Designing a minibinder against Cas2

The target is CRISPR-associated endoribonuclease Cas2 2, and the starting design is a helical minibinder of 89 residues.

Target sequence: MVRLVITYDIRKDKIRNKLFRLLERYGAWKQYSVFELEINPVHKVELFHSIADLIEDTDRVRIYDLCERCQGKITELGEVSPDKMQVVI

Starting design: GDEEEEEEGKELLKEAIEELIETGDLDKAVIRFGREAKKKKFSKKVKKLFLEKFIVLLIASEEDYDELLEAVRNDGLDEFMKLAEKFRS

Every structure and outcome here is computed, and none has been tested by experiment.

The binder lays its second and third helices against the target helix that runs from Pro41 to Leu54, and against the loop that follows. From the second helix, Asp27 forms a salt bridge with target Lys44, while Val30 and Ile31 gather around target Phe48. Arg35 and Lys38 hydrogen-bond to the target backbone near the helix end, and Arg35 also pairs with target Asp57. From the third helix, Lys47 pairs with target Asp53, and Leu51, Ile55 and Leu58 cover a strip from target His49 to Pro41.

Each variant is built on the best design so far, the incumbent, and compared with it. Replacements are always in the binder.

1. What follows from serine in place of Ala37 and leucine in place of Phe42? Prediction: the modelled interface improves. Neither original residue holds a steady target contact; Ser37 now grazes target His49, and Leu42, in a loop, still has none. Nearby, binder Lys38 gains a hydrogen bond to the backbone of target Ile55, and Lys39 a salt bridge with target Asp57, while Arg35 loses its backbone bonds and its packing on target Ala52. The benefit may be indirect, and neither replacement can be credited alone. Both are carried forward.

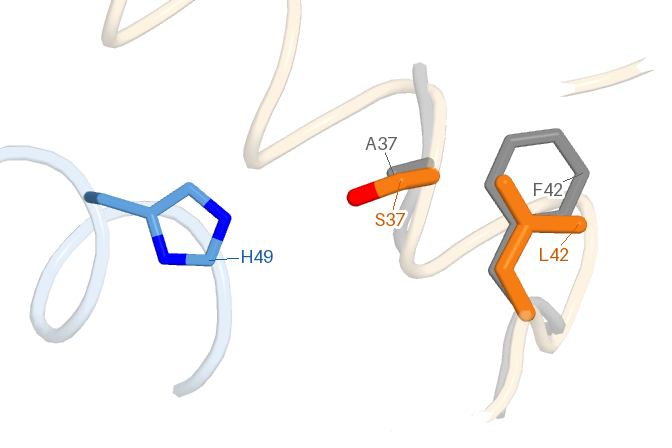
Serine in place of Ala37 and leucine in place of Phe42 near target His49, with old side chains gray, new ones orange and target residues blue. Here and below, any dashes link polar atoms that lie close in one sampled model; the discussion ignores those that don't recur across predictions.

2. How does the binder fare with asparagine in place of Gly34, isoleucine in place of Lys38, alanine in place of Leu58 and valine in place of Ile59? Prediction: the modelled interface deteriorates sharply, and no reliable binding arrangement emerges. Gly34 lies close to target His49, Ala52 and Asp53, where a side chain may not fit. Isoleucine lacks the amino group that suits Lys38 to bonding with the target backbone, and the other replacements trim the cover over target Val42. The incumbent stays.

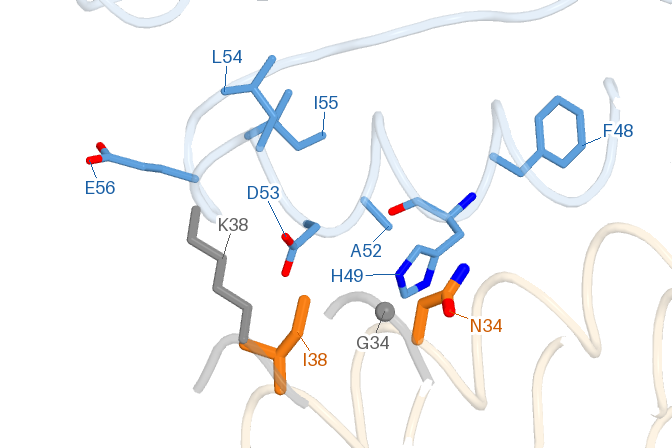
Isoleucine in place of Lys38 and asparagine in place of Gly34, with target His49, Ala52 and Asp53.

3. What about leucine in place of Lys39 and asparagine in place of Lys47? Prediction: the pair is expected to weaken binding greatly. The lysines' salt bridges to target Asp57 and Asp53 both disappear, as does the bond from Lys38 to the backbone of target Ile55. Asn47 instead packs against and hydrogen-bonds to target His49, and binder Phe33 settles on that ring too. These gains apparently cannot replace positive charge beside an acidic patch, and the variant is dropped.

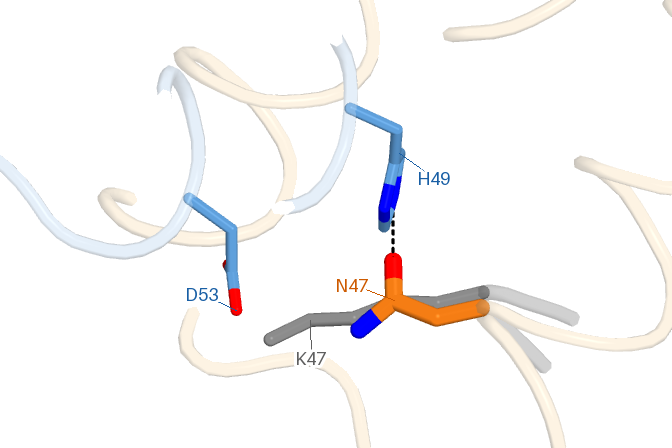
Asparagine in place of Lys47, with target His49 and Asp53.

4. What is the effect of leucine in place of Phe54 and tryptophan in place of Leu58? Prediction: the variant underperforms badly in silico and has no dependable placement on the target. In the incumbent, Phe54 brushes target Val45 and Leu58 rests on target Pro41 and Val42. Tryptophan may be too bulky there, and losing the phenylalanine ring could also loosen the binder's own packing. Neither is kept.

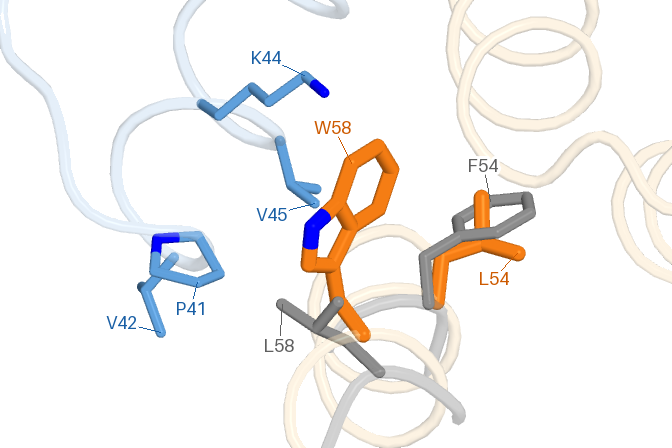
Tryptophan in place of Leu58 and leucine in place of Phe54, with target Pro41, Val42 and Val45.

5. What comes of glutamine in place of Lys38, isoleucine in place of Lys39, asparagine in place of Lys47 and methionine in place of Ile55? Prediction: the set is strongly deleterious, leaving the modelled complex uncertain. It strips away the lysines facing target Asp53 and Asp57 and reshapes the contact with target Val42. Lost charge complementarity is a plausible cause, consistent with variant 3. The incumbent is unchanged.

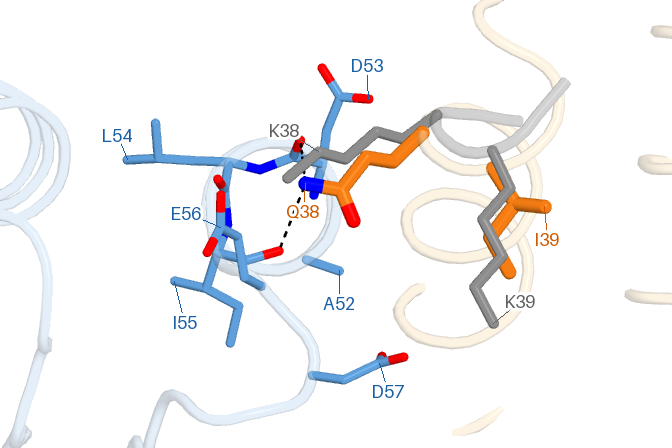
Glutamine in place of Lys38 and isoleucine in place of Lys39, with target Asp53 through Asp57.

6. How do glutamate in place of Lys38 and methionine in place of Ile59 perform? Prediction: together they are highly damaging, with no convincing bound position. Ile59 only skims target Val42, whereas Lys38 lies against target Asp53 and bonds to the backbone of target Leu54 and Ile55. Glutamate would bring negative charge to an aspartate and to backbone carbonyls, making it the likelier culprit. Both are discarded.

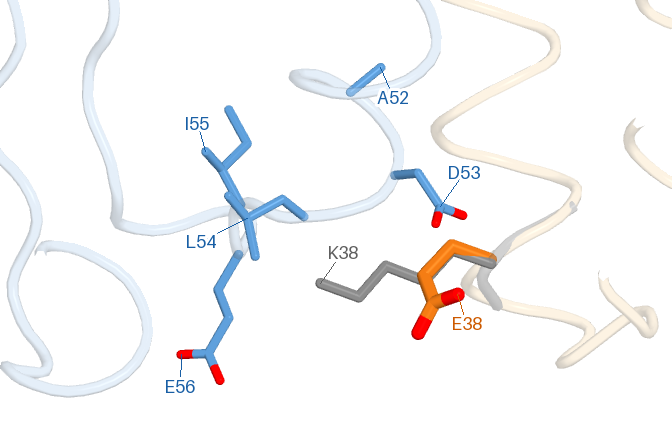
Glutamate in place of Lys38, with target Asp53, Leu54 and Ile55.

7. What happens with tyrosine in place of Gly34 and proline in place of Leu51? Prediction: the variant falls far below the incumbent in silico, and its position on the target is unresolved. Tyrosine probably crowds the narrow gap beside target Ala52 and Asp53. Proline, replacing a leucine that leans on target His49, lacks the backbone hydrogen needed within a helix. Either could explain the result, and neither is retained.

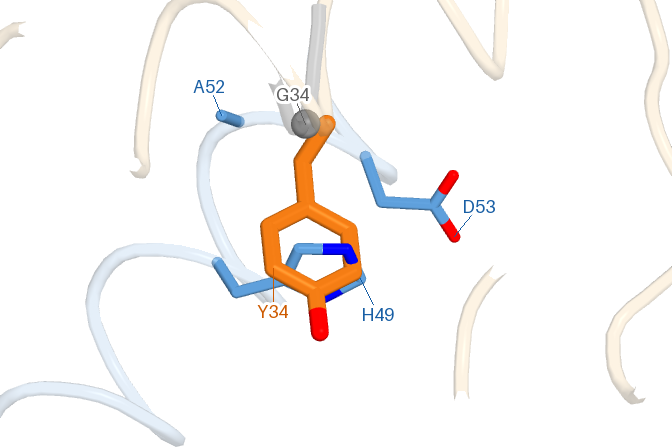
Tyrosine in place of Gly34, overlaid on the earlier design's pose, with target His49, Ala52 and Asp53.

8. What results from methionine in place of Phe33 and tyrosine in place of Ile55? Prediction: modelled binding weakens severely, and no trustworthy complex forms. Phe33 lightly meets target His49, and binder Ile55 sits against target Val42. A broad ring at 55 may hold the helices apart, while removing the ring at 33 may disturb the binder's packing. The incumbent stands.

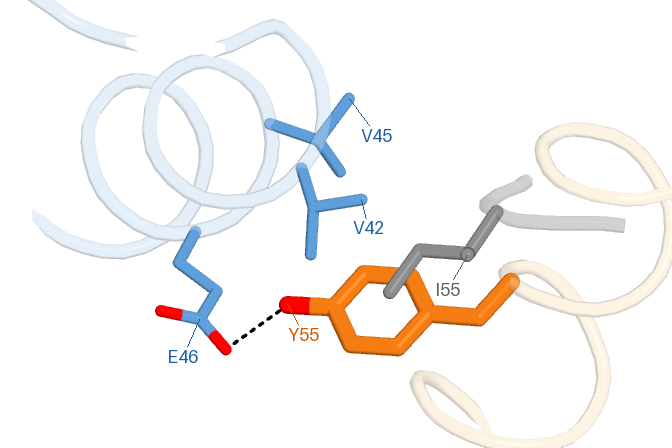
Tyrosine in place of Ile55, with target Val42, Val45 and Glu46.

9. What about tyrosine in place of Lys39 and leucine in place of Ile55? Prediction: the combination is very deleterious, and the binder cannot be placed with confidence. Tyrosine cannot keep the salt bridge to target Asp57, and leucine presents a differently branched shape to target Val42. The old contacts do not fully explain so large a decline. The variant is set aside.

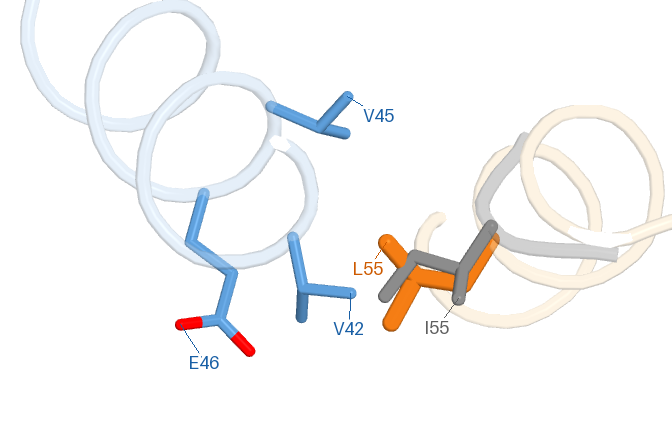
Leucine in place of Ile55, with target Val42, Val45 and Glu46.

10. How does the design respond to valine in place of Leu51 and valine in place of Leu58? Prediction: the pair is expected to strengthen binding. Val51 keeps the contact with target His49, and Val58 keeps target Pro41 while letting go of Val42. Elsewhere, binder Phe33 packs against target His49, Ile55 reaches target Glu46, and Lys38 bonds to the backbone of target Asp53. Shorter side chains may let the helices seat more closely, although the two effects cannot be separated. This variant becomes the incumbent.

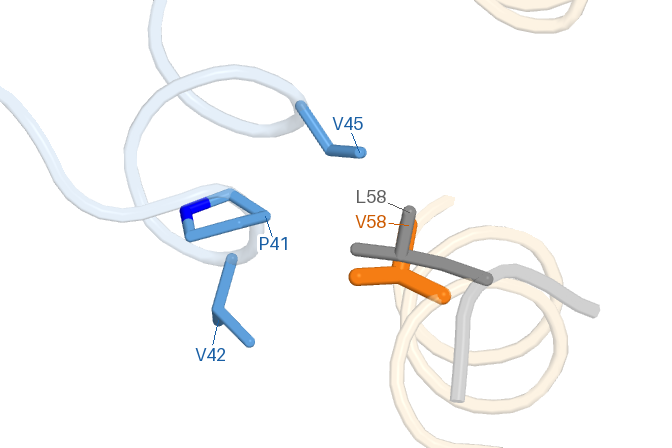
Valine in place of Leu58, with target Pro41, Val42 and Val45.

11. What follows from arginine in place of Glu4, leucine in place of Glu19, lysine in place of Ile55 and isoleucine in place of Leu77? Prediction: the variant outperforms the incumbent in silico. Only position 55 steadily touches the target. Lysine's long hydrocarbon stem preserves the packing on target Val42, Val45 and Glu46, and its charged tip adds a salt bridge with Glu46. That is a plausible source of the gain, though the distant replacements may contribute. Binder Arg35 recovers its hold on target Ala52 and the backbone of target Ile55, while Lys38 gives up its bonds to target Leu54 and Ile55, and Lys39 its salt bridge. All four replacements are carried forward.

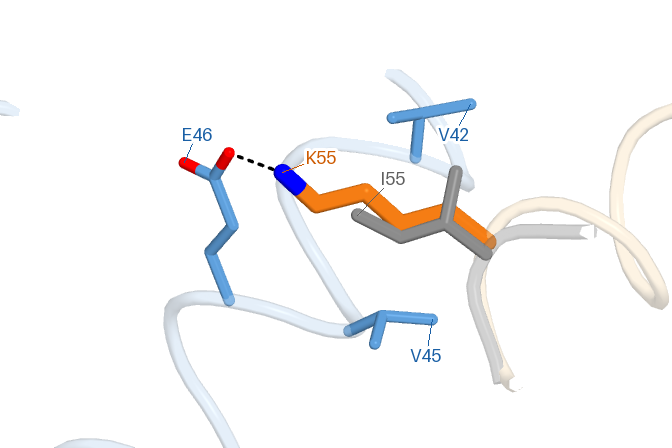
Lysine in place of Ile55, with target Val42, Val45 and Glu46.

12. What is the effect of threonine in place of Asp27, tyrosine in place of Val30, phenylalanine in place of Ile31 and alanine in place of Arg35? Prediction: the modelled interface deteriorates drastically, with no credible docking. The side chains that pair with target Lys44 and Asp57 are both removed, and large rings replace the compact residues around target Phe48. Lost charge pairing and crowding may both contribute. None is adopted.

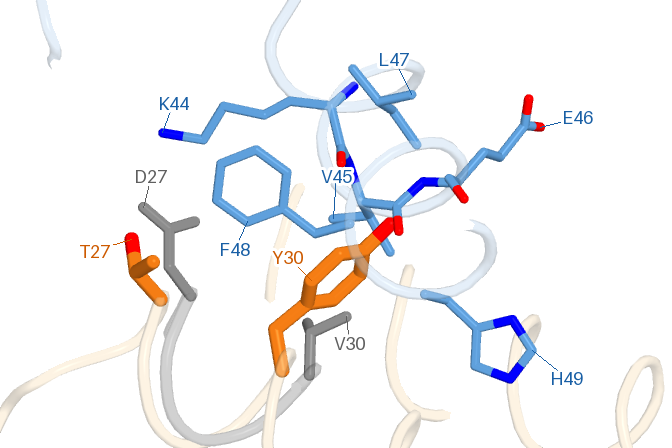
Tyrosine in place of Val30 and threonine in place of Asp27, overlaid on the earlier design's pose, with target Lys44, Val45, Phe48 and His49.

13. What comes of proline in place of Gly34, glutamate in place of Arg35, lysine in place of Ser37 and phenylalanine in place of Ile59? Prediction: the set is severely damaging and leaves the binding geometry in doubt. Proline likely distorts the second helix, and glutamate would repel target Asp57, which arginine attracts. The other replacements add bulk at slight contacts with target His49 and Val42. The incumbent remains.

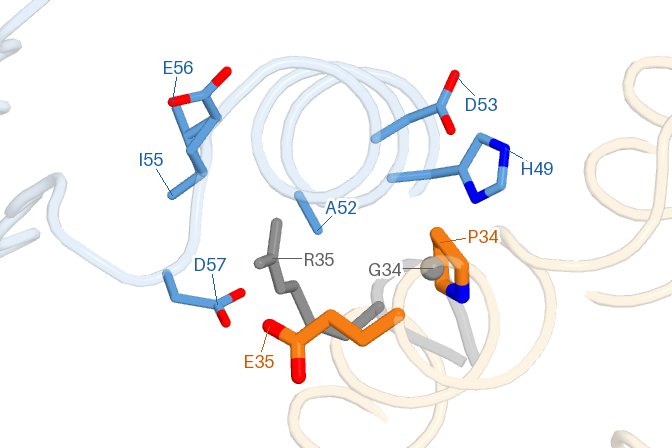
Glutamate in place of Arg35 and proline in place of Gly34, with target Ala52, Asp53, Ile55 and Asp57.

14. How do leucine in place of Arg35 and asparagine in place of Lys38 fare? Prediction: the pair is expected to weaken binding. Asn38 reproduces the lysine's packing and backbone bond at target Asp53, without its charge. Leu35 still touches target Ala52 but loses the backbone bonds, the packing on target Ile55 and the salt bridge with target Asp57. Binder Glu52 no longer sits near the like-charged target Glu46, yet that relief is not enough. The contacts point to the lost arginine as the main cost, and the variant is not kept.

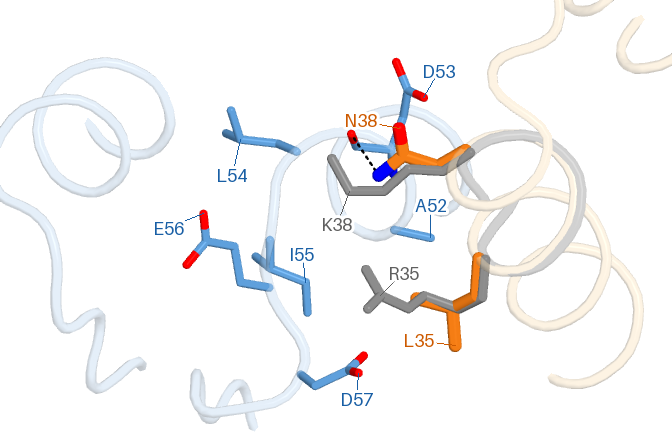
Leucine in place of Arg35 and asparagine in place of Lys38, with target Ala52, Asp53, Ile55 and Asp57.

15. What happens with threonine in place of Ile31 and tyrosine in place of each of Arg35, Val51 and Val58? Prediction: the variant underperforms by a wide margin in silico, without a reliable bound arrangement. Threonine offers target Phe48 less nonpolar surface, and the arginine's charge is again lost. Rings at 51 and 58 probably overfill the spaces beside target His49 and Pro41. The incumbent holds.

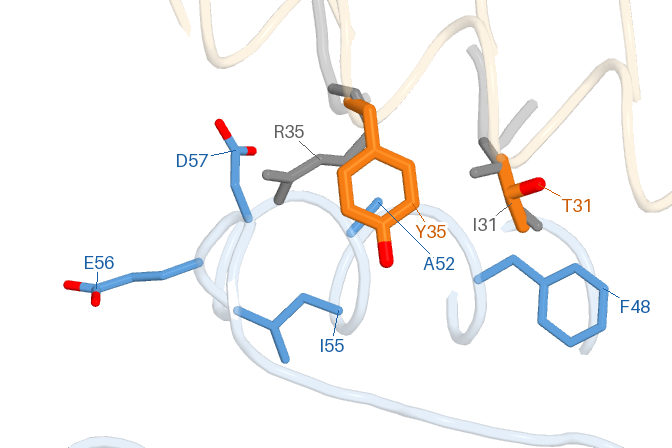
Tyrosine in place of Arg35 and threonine in place of Ile31, with target Phe48, Ala52, Ile55 and Asp57.

16. What results from aspartate in place of Phe33, tyrosine in place of Lys38, leucine in place of Phe54 and leucine in place of Val58? Prediction: the combination is strongly deleterious, and no well-defined complex emerges. It removes the rings lying on target His49 and Val45, and the lysine at target Asp53. Earlier incumbents accommodate Leu58, so the other replacements seem more likely to be responsible. All are discarded.

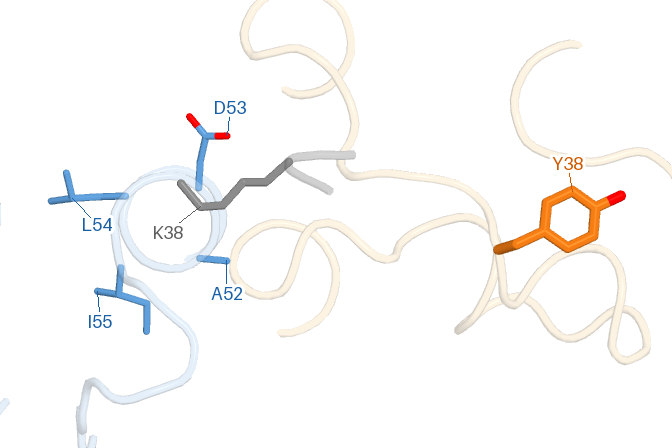
Tyrosine in place of Lys38, overlaid on the earlier design's pose, with target Ala52, Asp53, Leu54 and Ile55.

The best design overall is variant 11, which also carries the replacements from variants 1 and 10. It far outperforms the starting design in silico, and its interface is modelled with confidence.

Final design: GDEREEEEGKELLKEAIELLIETGDLDKAVIRFGRESKKKKLSKKVKKLFVEKFKVLVIASEEDYDELLEAVRNDGIDEFMKLAEKFRS

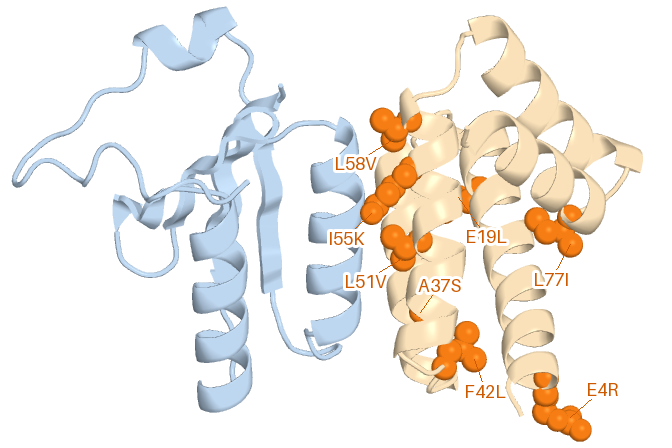
The final complex, with the target pale blue, the binder pale orange and side chains that differ from the start as orange spheres.

What does this target want from a binder? Because replacements come in groups, each preference is an inference. The predictions favor a nonpolar center, with binder Val30 and Ile31 at target Phe48, Phe33 and Val51 at target His49, Phe54 at target Val45, and a compact Val58 at target Pro41 and Val42. Around it they favor complementary charges: binder Asp27 for target Lys44, Lys55 for target Glu46, Lys38 and Lys47 near target Asp53, and Arg35 reaching both target Asp57 and the backbone at the helix end. The salt bridge from binder Lys39 appears dispensable.

The predictions favor keeping glycine at binder position 34, and avoiding aromatic bulk at 30, 31, 51, 55 and 58, prolines within the contact helices, and neutral or acidic replacements for the basic residues that face the target's aspartates.